# Substitutions at an antibody interface with a DUF3293 protein

Target, a DUF3293 domain-containing protein from Acidobacteriota: MRCCRRPGTTSLRAELLAAYRRTEYRVDDAGYALVLRVGVPSEQLRRCHDAFGVTCSAFITAWNPRSTPTPREQNDLAMTRLEQALAAPGCRWLRGEGVDPEEEWPGEPSVLVLGLDEAAALAIARRFDQYAIVWSGADATPRLVMA

Starting antibody Fv: VH: EVQLVQSGPELKKPGASVKVSCKASGYLSTSYYINWVRQAPGQGLEWMGWIDTSTGEPTYADDFKGRFVFSLDTSVSTAYLQISSLKAEDTAVYYCERRLGRRNWGQGTLVTVSS VL: DIQVTQSPSSLSASVGDRVTITCITSTDVKIALNWYQQKPGKVPKLLISGVDYLEPGVPSRFSGSGSGTDFTLTISSLQPEDVATYYCLQINPNSGTFGQGTKVEIK

In silico complex, binder last:
């Protein structure tokens, strides 16, 4: 979940938050196809939670730390490290991508981590220098949470 | 923005081979799937399979195992469909589609197989 | 492979009519069923992903529903620009199958 910084008179934080809110958080893995939007309850996500026996999930990335465009090789390595960090506690995850519907920035490889509580998800986001995560609880409503 | 640009139309004789390319412009990630879809003239869409752009590993629908080969060249962000031993029934428009995105269909490549 | 039966194969309706297109799969698909629109001479366009998510820019008169094996695309008030062939696509980890298509025309 990334947005390019822009110099100018508009708050960079406000532009970043707007970008996160318009982003489509897509999952397509293991027979699950989801499109999550901040603030929009998702029946697709609720059925996914039920199928995996969980009541929450976190959509996170290691791509472009600090919302800074980063070379592909470094981003790929960061995602591998994220997957390794998730393997240690035995988390399951599905492959996803953050997609800009306005096409102002390229998509960012991401993961939907099943059963990861909000505090743990924020700790991982901070470890990977990410400004925000999208976390969904029992109501299957994705929420933007700042790290 | 990501766009999928396919190679131009092909006219082939039965028994020949063809290789269709699908180049992603603006592509910064190798973590996508590229679907291949066929549409014979006046017919519906047929899913042929996909290739995982992160591993290069293809998956084929049952009817497309054999003469159809998906491949990938990540250095130029290009996926390929190769069809060998072409038959008249292979005449179709061949599309690539990015599975994880939306709106990411290539423009299609007409392959005509005629004696 | 999973079989997908799409019905009807064609329909003709008046502007303003409610139109319903159905896809039935041979086995329970999870939540991976998409709907596509193809206008004559054009490339296909994704309308609805994951059963019920309306893609950006798609008019709100389109909706998707269903679960298990039964899935529906609905156009609440048919418009002239909706003349097209519609396809569902089921997606599983190792397969995909399009329905045979539904051609929608105006009377």

Residues were numbered sequentially along each chain. Every structure and binding outcome described here came from computational prediction, not measurement.

The site spanned target strands, adjoining loops and nearby helices. In the starting model, VH D52, R98 and R99 formed salt bridges with target R95, E97 and D28, respectively, and VH L100 lay against the same strands. VL CDR-L1 met target G31 and Y32, while CDR-L2 faced target E24, R26, V35 and R37.

## CDR-L2 and the heavy-chain loops

The first mutant combined VH Y32I, VH R103H and VL Y53R; predicted binding was greatly diminished. VL Y53 had hydrogen-bonded to target E24 and rested against V35 and R37, whereas neither VH residue had made steady contact. Arginine may have been repelled by target R37, but the mutant could not be placed reliably and no substitution was tested alone.

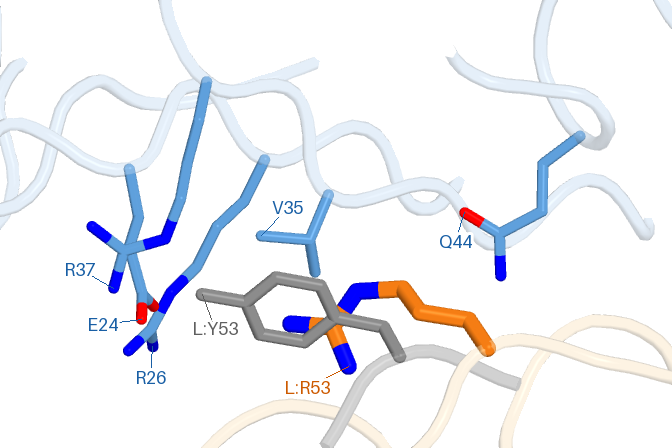
VL Y53R near target E24, V35 and R37, with the old side chain in gray, the new one in orange and target residues in blue. Dashes in these pictures mark polar contacts in a single prediction; the text goes by what most predictions agree on, which may be fewer bonds.

For VH S54Q with VL V51D and Y53M, the prediction was far worse, again without a dependable binding geometry. VH S54 had only grazed target R95, and VL V51 had no stable partner. Methionine retained hydrophobic character at VL 53 but lacked the ring and hydroxyl, one possible source of the loss.

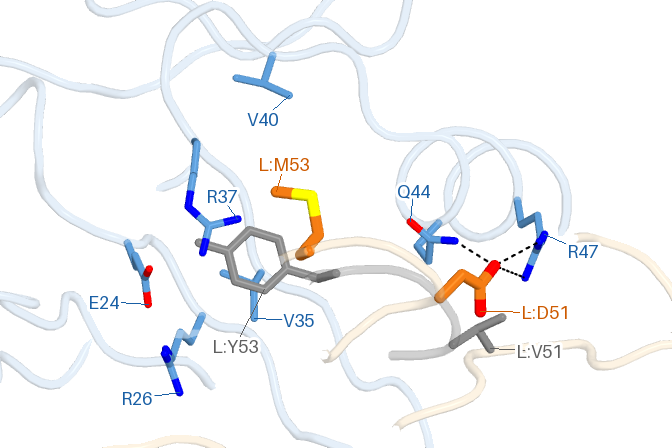
VL Y53M and V51D near target E24, V35, R37 and Q44.

The mutant carrying VH S29T, VH S31D and VL S49D was predicted to fall far short of the starting design. All three serines had made marginal contacts: VH S29 with target W63 and P109, VH S31 with R95 and P109, and VL S49 with R26 and V35. The mutant's position was unresolved, although partly burying new carboxylates could have been costly.

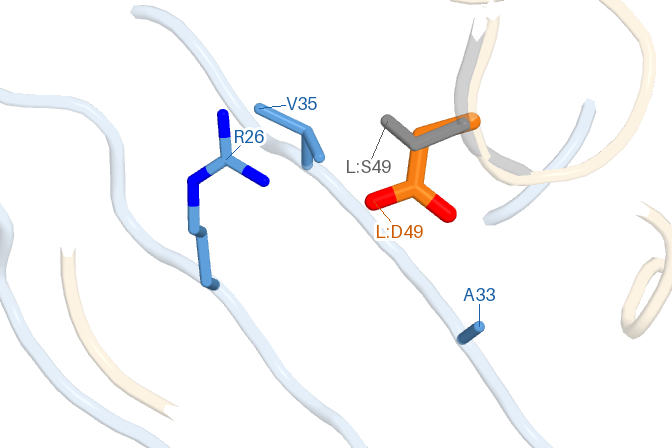
VL S49D, overlaid on the earlier design's pose, near target R26, A33 and V35.

## CDR-L1 and CDR-L2

With VL I31L alone, predicted binding was enhanced. Isoleucine had contacted target Y32, L34, Q44 and R47. Leucine stayed against Y32 and Q44, and the backbones of VL L31 and A32 both gained hydrogen bonds to the backbone of target G31, although VL Y53 lost its contact with R37. Moving the side-chain branch away from the backbone may have let the loop settle closer. This mutant became the best design so far.

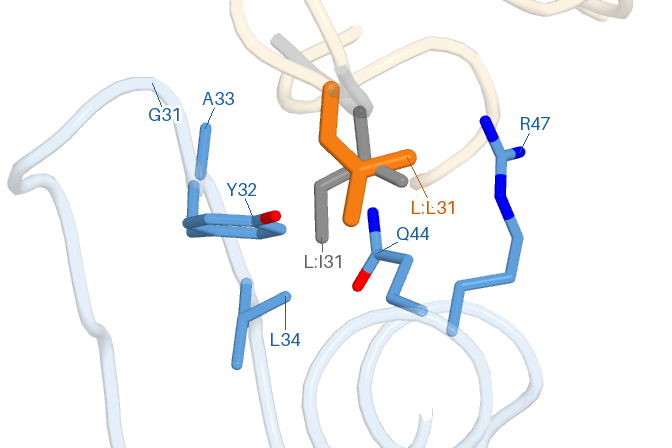
VL I31L near target G31, Y32, L34 and Q44.

Adding VL Y53L and E55W gave a far worse prediction and no reliable complex. VL Y53 had bonded to target E24, and VL E55, although close to that same acid, had formed a salt bridge with R26. Neither hydrophobic replacement could reproduce these polar interactions, which plausibly contributed to the decline.

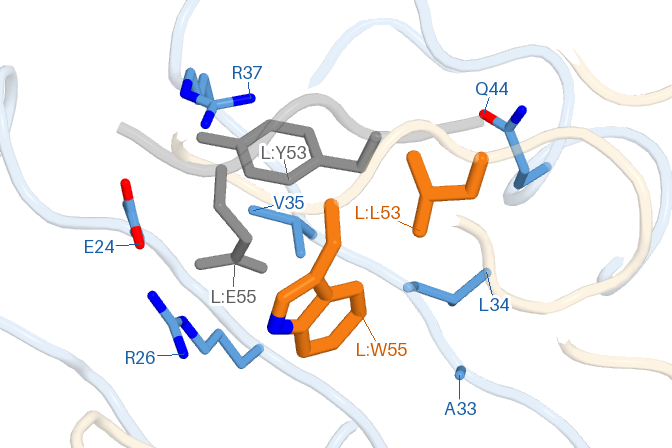
VL Y53L and E55W near target E24, R26 and V35.

## CDR-H1, CDR-H3 and CDR-L2

The VH L28I and G101R mutant substantially underperformed the best design so far in predicted binding, and its orientation was uncertain. The backbone of VH L28 had hydrogen-bonded to target R72, while VH G101 had lightly touched R26, E97 and V99. Arginine could have crowded this space or been repelled by R26, but its effect was not separable from that of L28I.

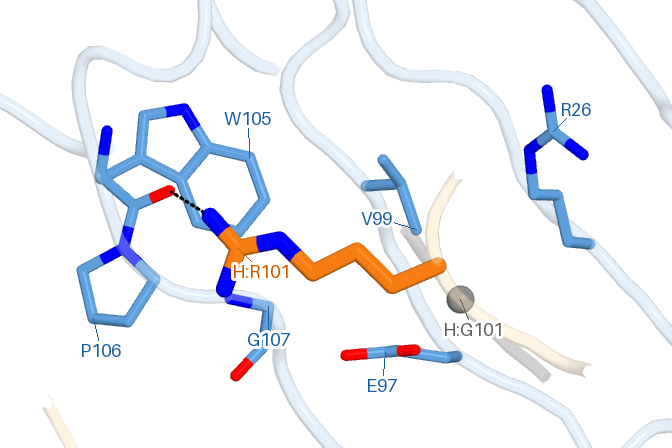
VH G101R near target R26, E97 and V99.

With VH L100G, VH G101P and VL Y53W, modelled binding dropped sharply and no convincing arrangement emerged. VH L100 had covered target D28, R95, G96 and E97, and glycine removed that side chain. Proline restricted the adjacent backbone, while tryptophan enlarged the VL 53 ring and dropped the hydroxyl available to target E24. Any of these could have been responsible.

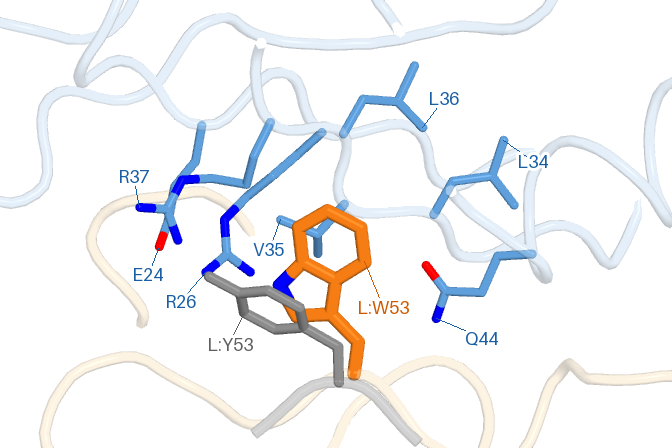
VL Y53W, overlaid on the earlier design's pose, near target E24, V35 and R37.

## Light-chain framework and loops

The prediction for VL S49Y was worse. This framework serine had only skimmed target R26, V35 and Q44. Tyrosine hydrogen-bonded to the backbone of target V27 and lay against D28, A33 and V35. Elsewhere, VL Y53 gained packing with target E24 and VH E1 lost contact with E103. The richer local contacts did not explain the decline.

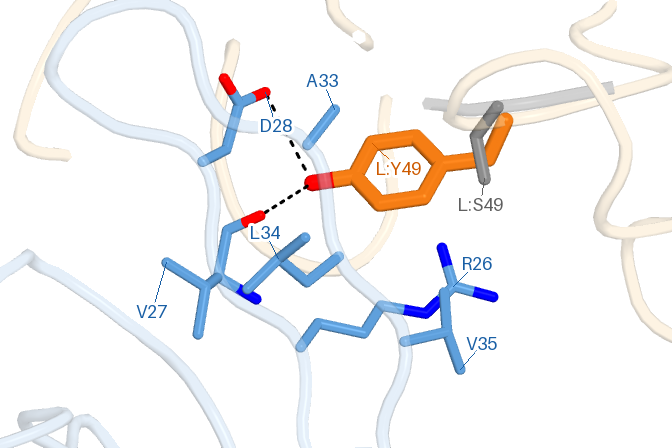
VL S49Y near target V27, D28, A33 and V35.

The VL K30P and E55Q mutant was also predicted to bind less well than the best design so far. VL K30 had rested against target G31 and Y32, whereas proline merely brushed G31. Glutamine at VL 55 removed the acid near target E24 but gave up the salt bridge to R26. New hydrogen bonds from VH Y33 to target D29 and from the VH G101 backbone to R26 evidently did not compensate.

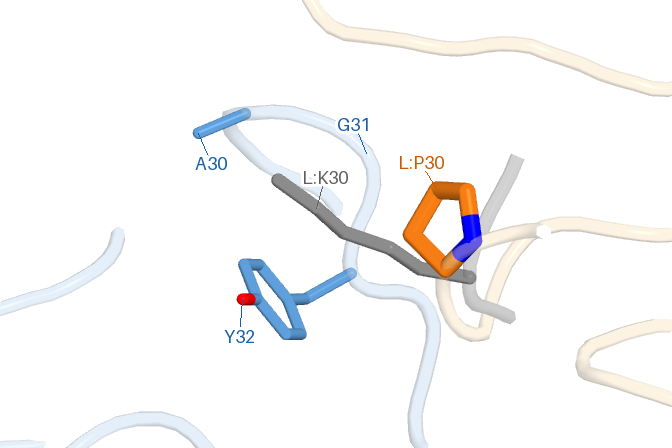
VL K30P near target A30, G31 and Y32.

## CDR-H1 and the charged contacts

With VH S31D and Y32L, predicted binding was strongly diminished, and the antibody had no well-defined placement. VH Y32 had leaned on target P109, which VH S31 touched only slightly. Both mutants containing S31D fared badly, consistent with an acid being unwelcome near target E97, although neither isolated it.

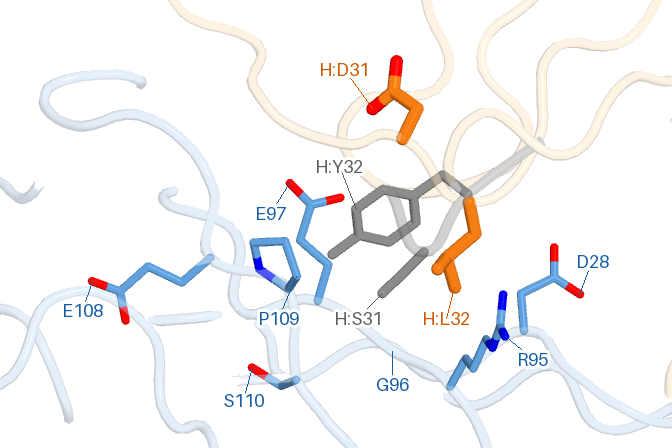
VH Y32L and S31D near target R95, E97 and P109.

For VH S29F alone, the computed outcome was far worse. Serine had made only glancing contact with target R72 and P109, and the mutant yielded no trustworthy pose. Together with the earlier mutant containing S29T, this suggested little tolerance for added bulk here, whether against the target or within the loop.

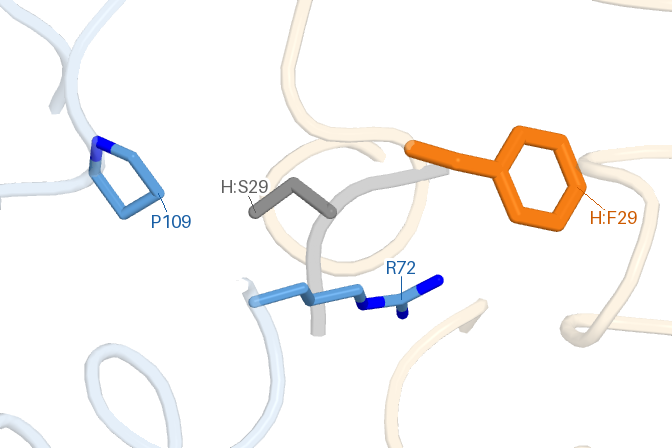
VH S29F, overlaid on the earlier design's pose, near target R72 and P109.

The VH R98L and VL D52E mutant trailed the best design so far by a wide predicted margin and could not be positioned with confidence. Leucine could not replace the salt bridge from VH R98 to target E97, while glutamate lengthened a VL side chain that had hydrogen-bonded to Q44. The lost ion pair was a plausible but unisolated cause.

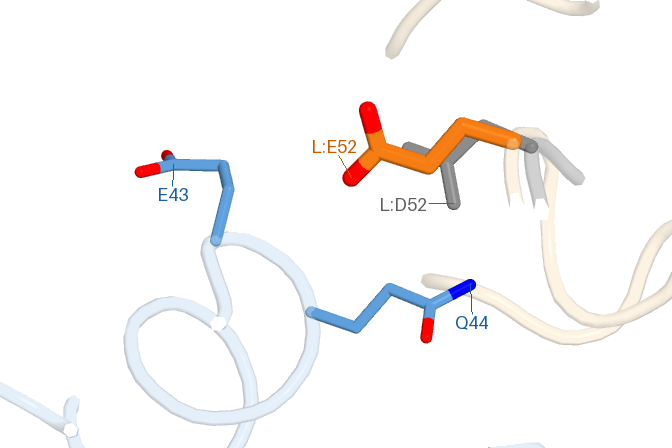
VL D52E near target E43 and Q44.

## Loops around the central strands

With VH Y32S, VH S54K and VL A32S, predicted binding improved. VH S54 had scarcely reached target R95; lysine lay along it and formed a salt bridge with E83. VL S32 kept alanine's backbone bond to target G31 and added hydrogen bonds to the G31 and Y32 backbone. VH S32 gave up tyrosine's packing with P109 and only grazed R95, but VH S31 now rested on P109. The new polar contacts probably helped, though their contributions were not separable. All three substitutions were carried forward.

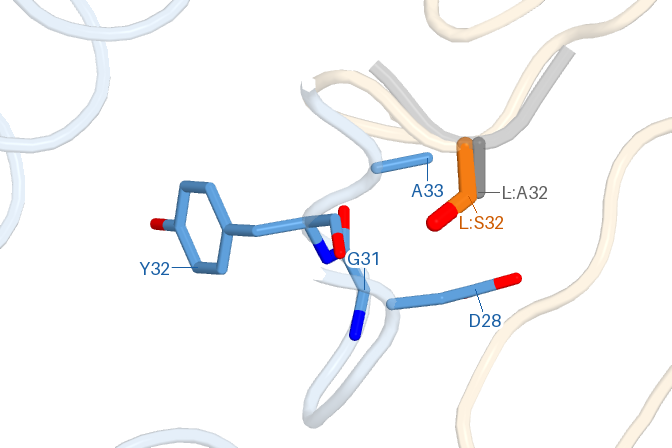
VL A32S near target G31, Y32 and A33.

VH Y33E with VL P93G gave a worse prediction. VH Y33 had loosely contacted target D28, D29 and R95, and VL P93 had lain against A30. Neither replacement held a steady contact, and VH Y27 lost its packing with target R72, although VH S31 gained a hydrogen bond to E97. Repulsion by the two target aspartates or a more flexible CDR-L3 could have contributed.

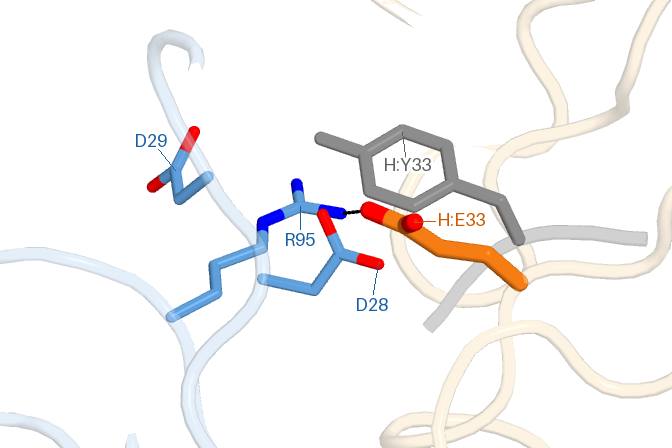
VH Y33E near target D28, D29 and R95.

The VL G50Y mutant underperformed the best design so far in modelled binding. Glycine had just reached target A33 and Q44, whereas tyrosine lay across A33, L34 and V35. Meanwhile, VH L28, S29 and T30 lost hydrogen bonds to target R72, E97 and D76, respectively, and VH Y27, S77 and G101 formed others. The ring may have shifted the antibody, trading away more useful distant contacts.

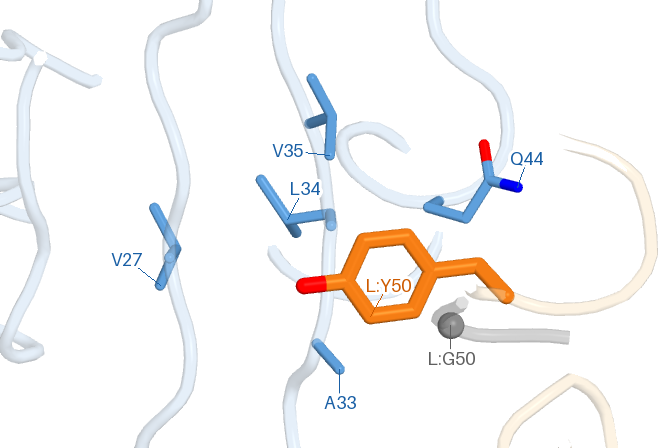
VL G50Y near target A33, L34 and V35.

With VL K30P and L31I, the latter restoring the starting residue, predicted binding was enhanced. Proline retained lysine's contact with target Y32. Isoleucine only brushed G31, losing leucine's backbone bond and its contacts with Y32, Q44 and R47. VL S32 shifted its packing from target G31 to A33, VL V51 and Y53 gained packing with Q44 and E24, and VL D52 lost its bond to Q44. These contacts did not clearly explain the gain. Since K30P had appeared in a poorer mutant and leucine had earlier beaten isoleucine, their effects probably depended on context. This mutant became the best design so far.

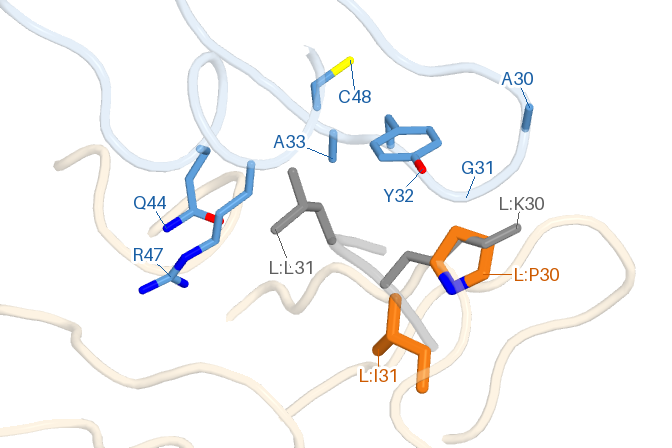
VL L31I and K30P near target G31, Y32, Q44 and R47.

For VH S31G, VH Y33F and VL Y53Q, the prediction was far worse. Glycine kept only a slight contact with target R95, losing serine's light touch on G96 and P109. Phenylalanine lay against R95 but could not make tyrosine's hydrogen bond to D29. Glutamine contacted V35 and bonded to R37 but no longer engaged E24. The VL G66 backbone also lost its bond to target R47. Removing both tyrosine hydroxyls may have outweighed gains such as a salt bridge from VH R103 to target D28.

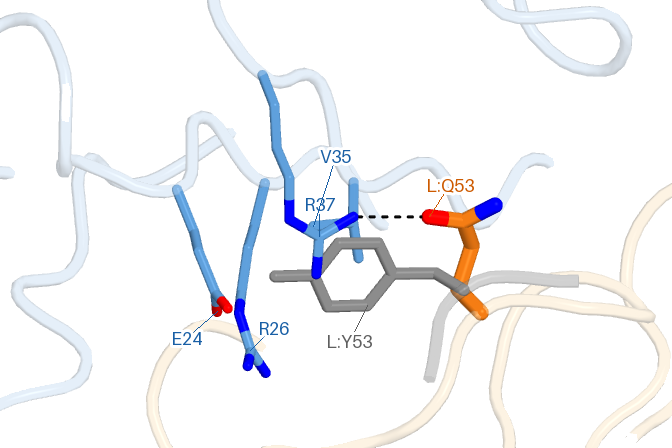
VL Y53Q near target E24, V35 and R37.

## The resulting design and the target's preferences

The best design overall carried VH Y32S, VH S54K, VL K30P and VL A32S. It was predicted to bind far better than the start, with a confidently modelled interface.

Final sequence: VH: EVQLVQSGPELKKPGASVKVSCKASGYLSTSSYINWVRQAPGQGLEWMGWIDTKTGEPTYADDFKGRFVFSLDTSVSTAYLQISSLKAEDTAVYYCERRLGRRNWGQGTLVTVSS VL: DIQVTQSPSSLSASVGDRVTITCITSTDVPISLNWYQQKPGKVPKLLISGVDYLEPGVPSRFSGSGSGTDFTLTISSLQPEDVATYYCLQINPNSGTFGQGTKVEIK

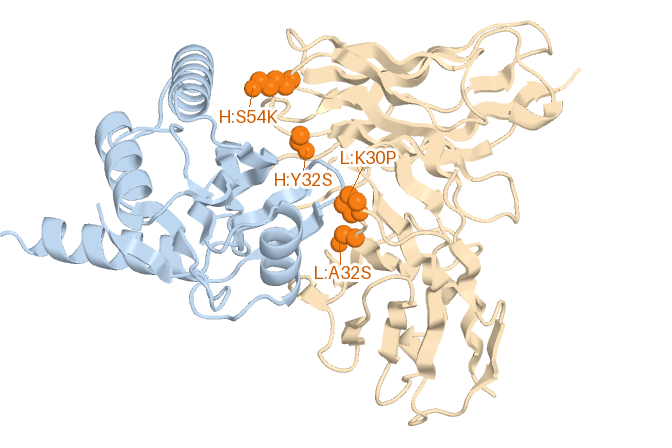
The final complex, with the target in pale blue, the antibody in pale orange and side chains differing from the start as orange spheres.

The predictions favored matched charges across the site: basic VH K54, R98, R99 and R102 opposite target E83, E97, D28 and E24, and acidic VH D52 and VL E55 opposite R95 and R26. Hydrophobic VH L100 covered the central strands. Tyrosines at VH 33 and VL 53 supplied hydrogen bonds to target D29 and E24. Every mutant replacing either ranked lower, although all carried other substitutions. Along target A30 to A33, the favored design used prolines at VL 30 and 93 and a small hydrogen-bonding serine at VL 32, with the preference between isoleucine and leucine at VL 31 apparently depending on its neighbors.

The clearest changes to avoid were large aromatic residues at VH 29, VL 49 and VL 50, each of which lowered predicted binding on its own. More tentatively, the predictions disfavored an acid at VH 31, replacement of VH G101 and removal of existing salt bridges.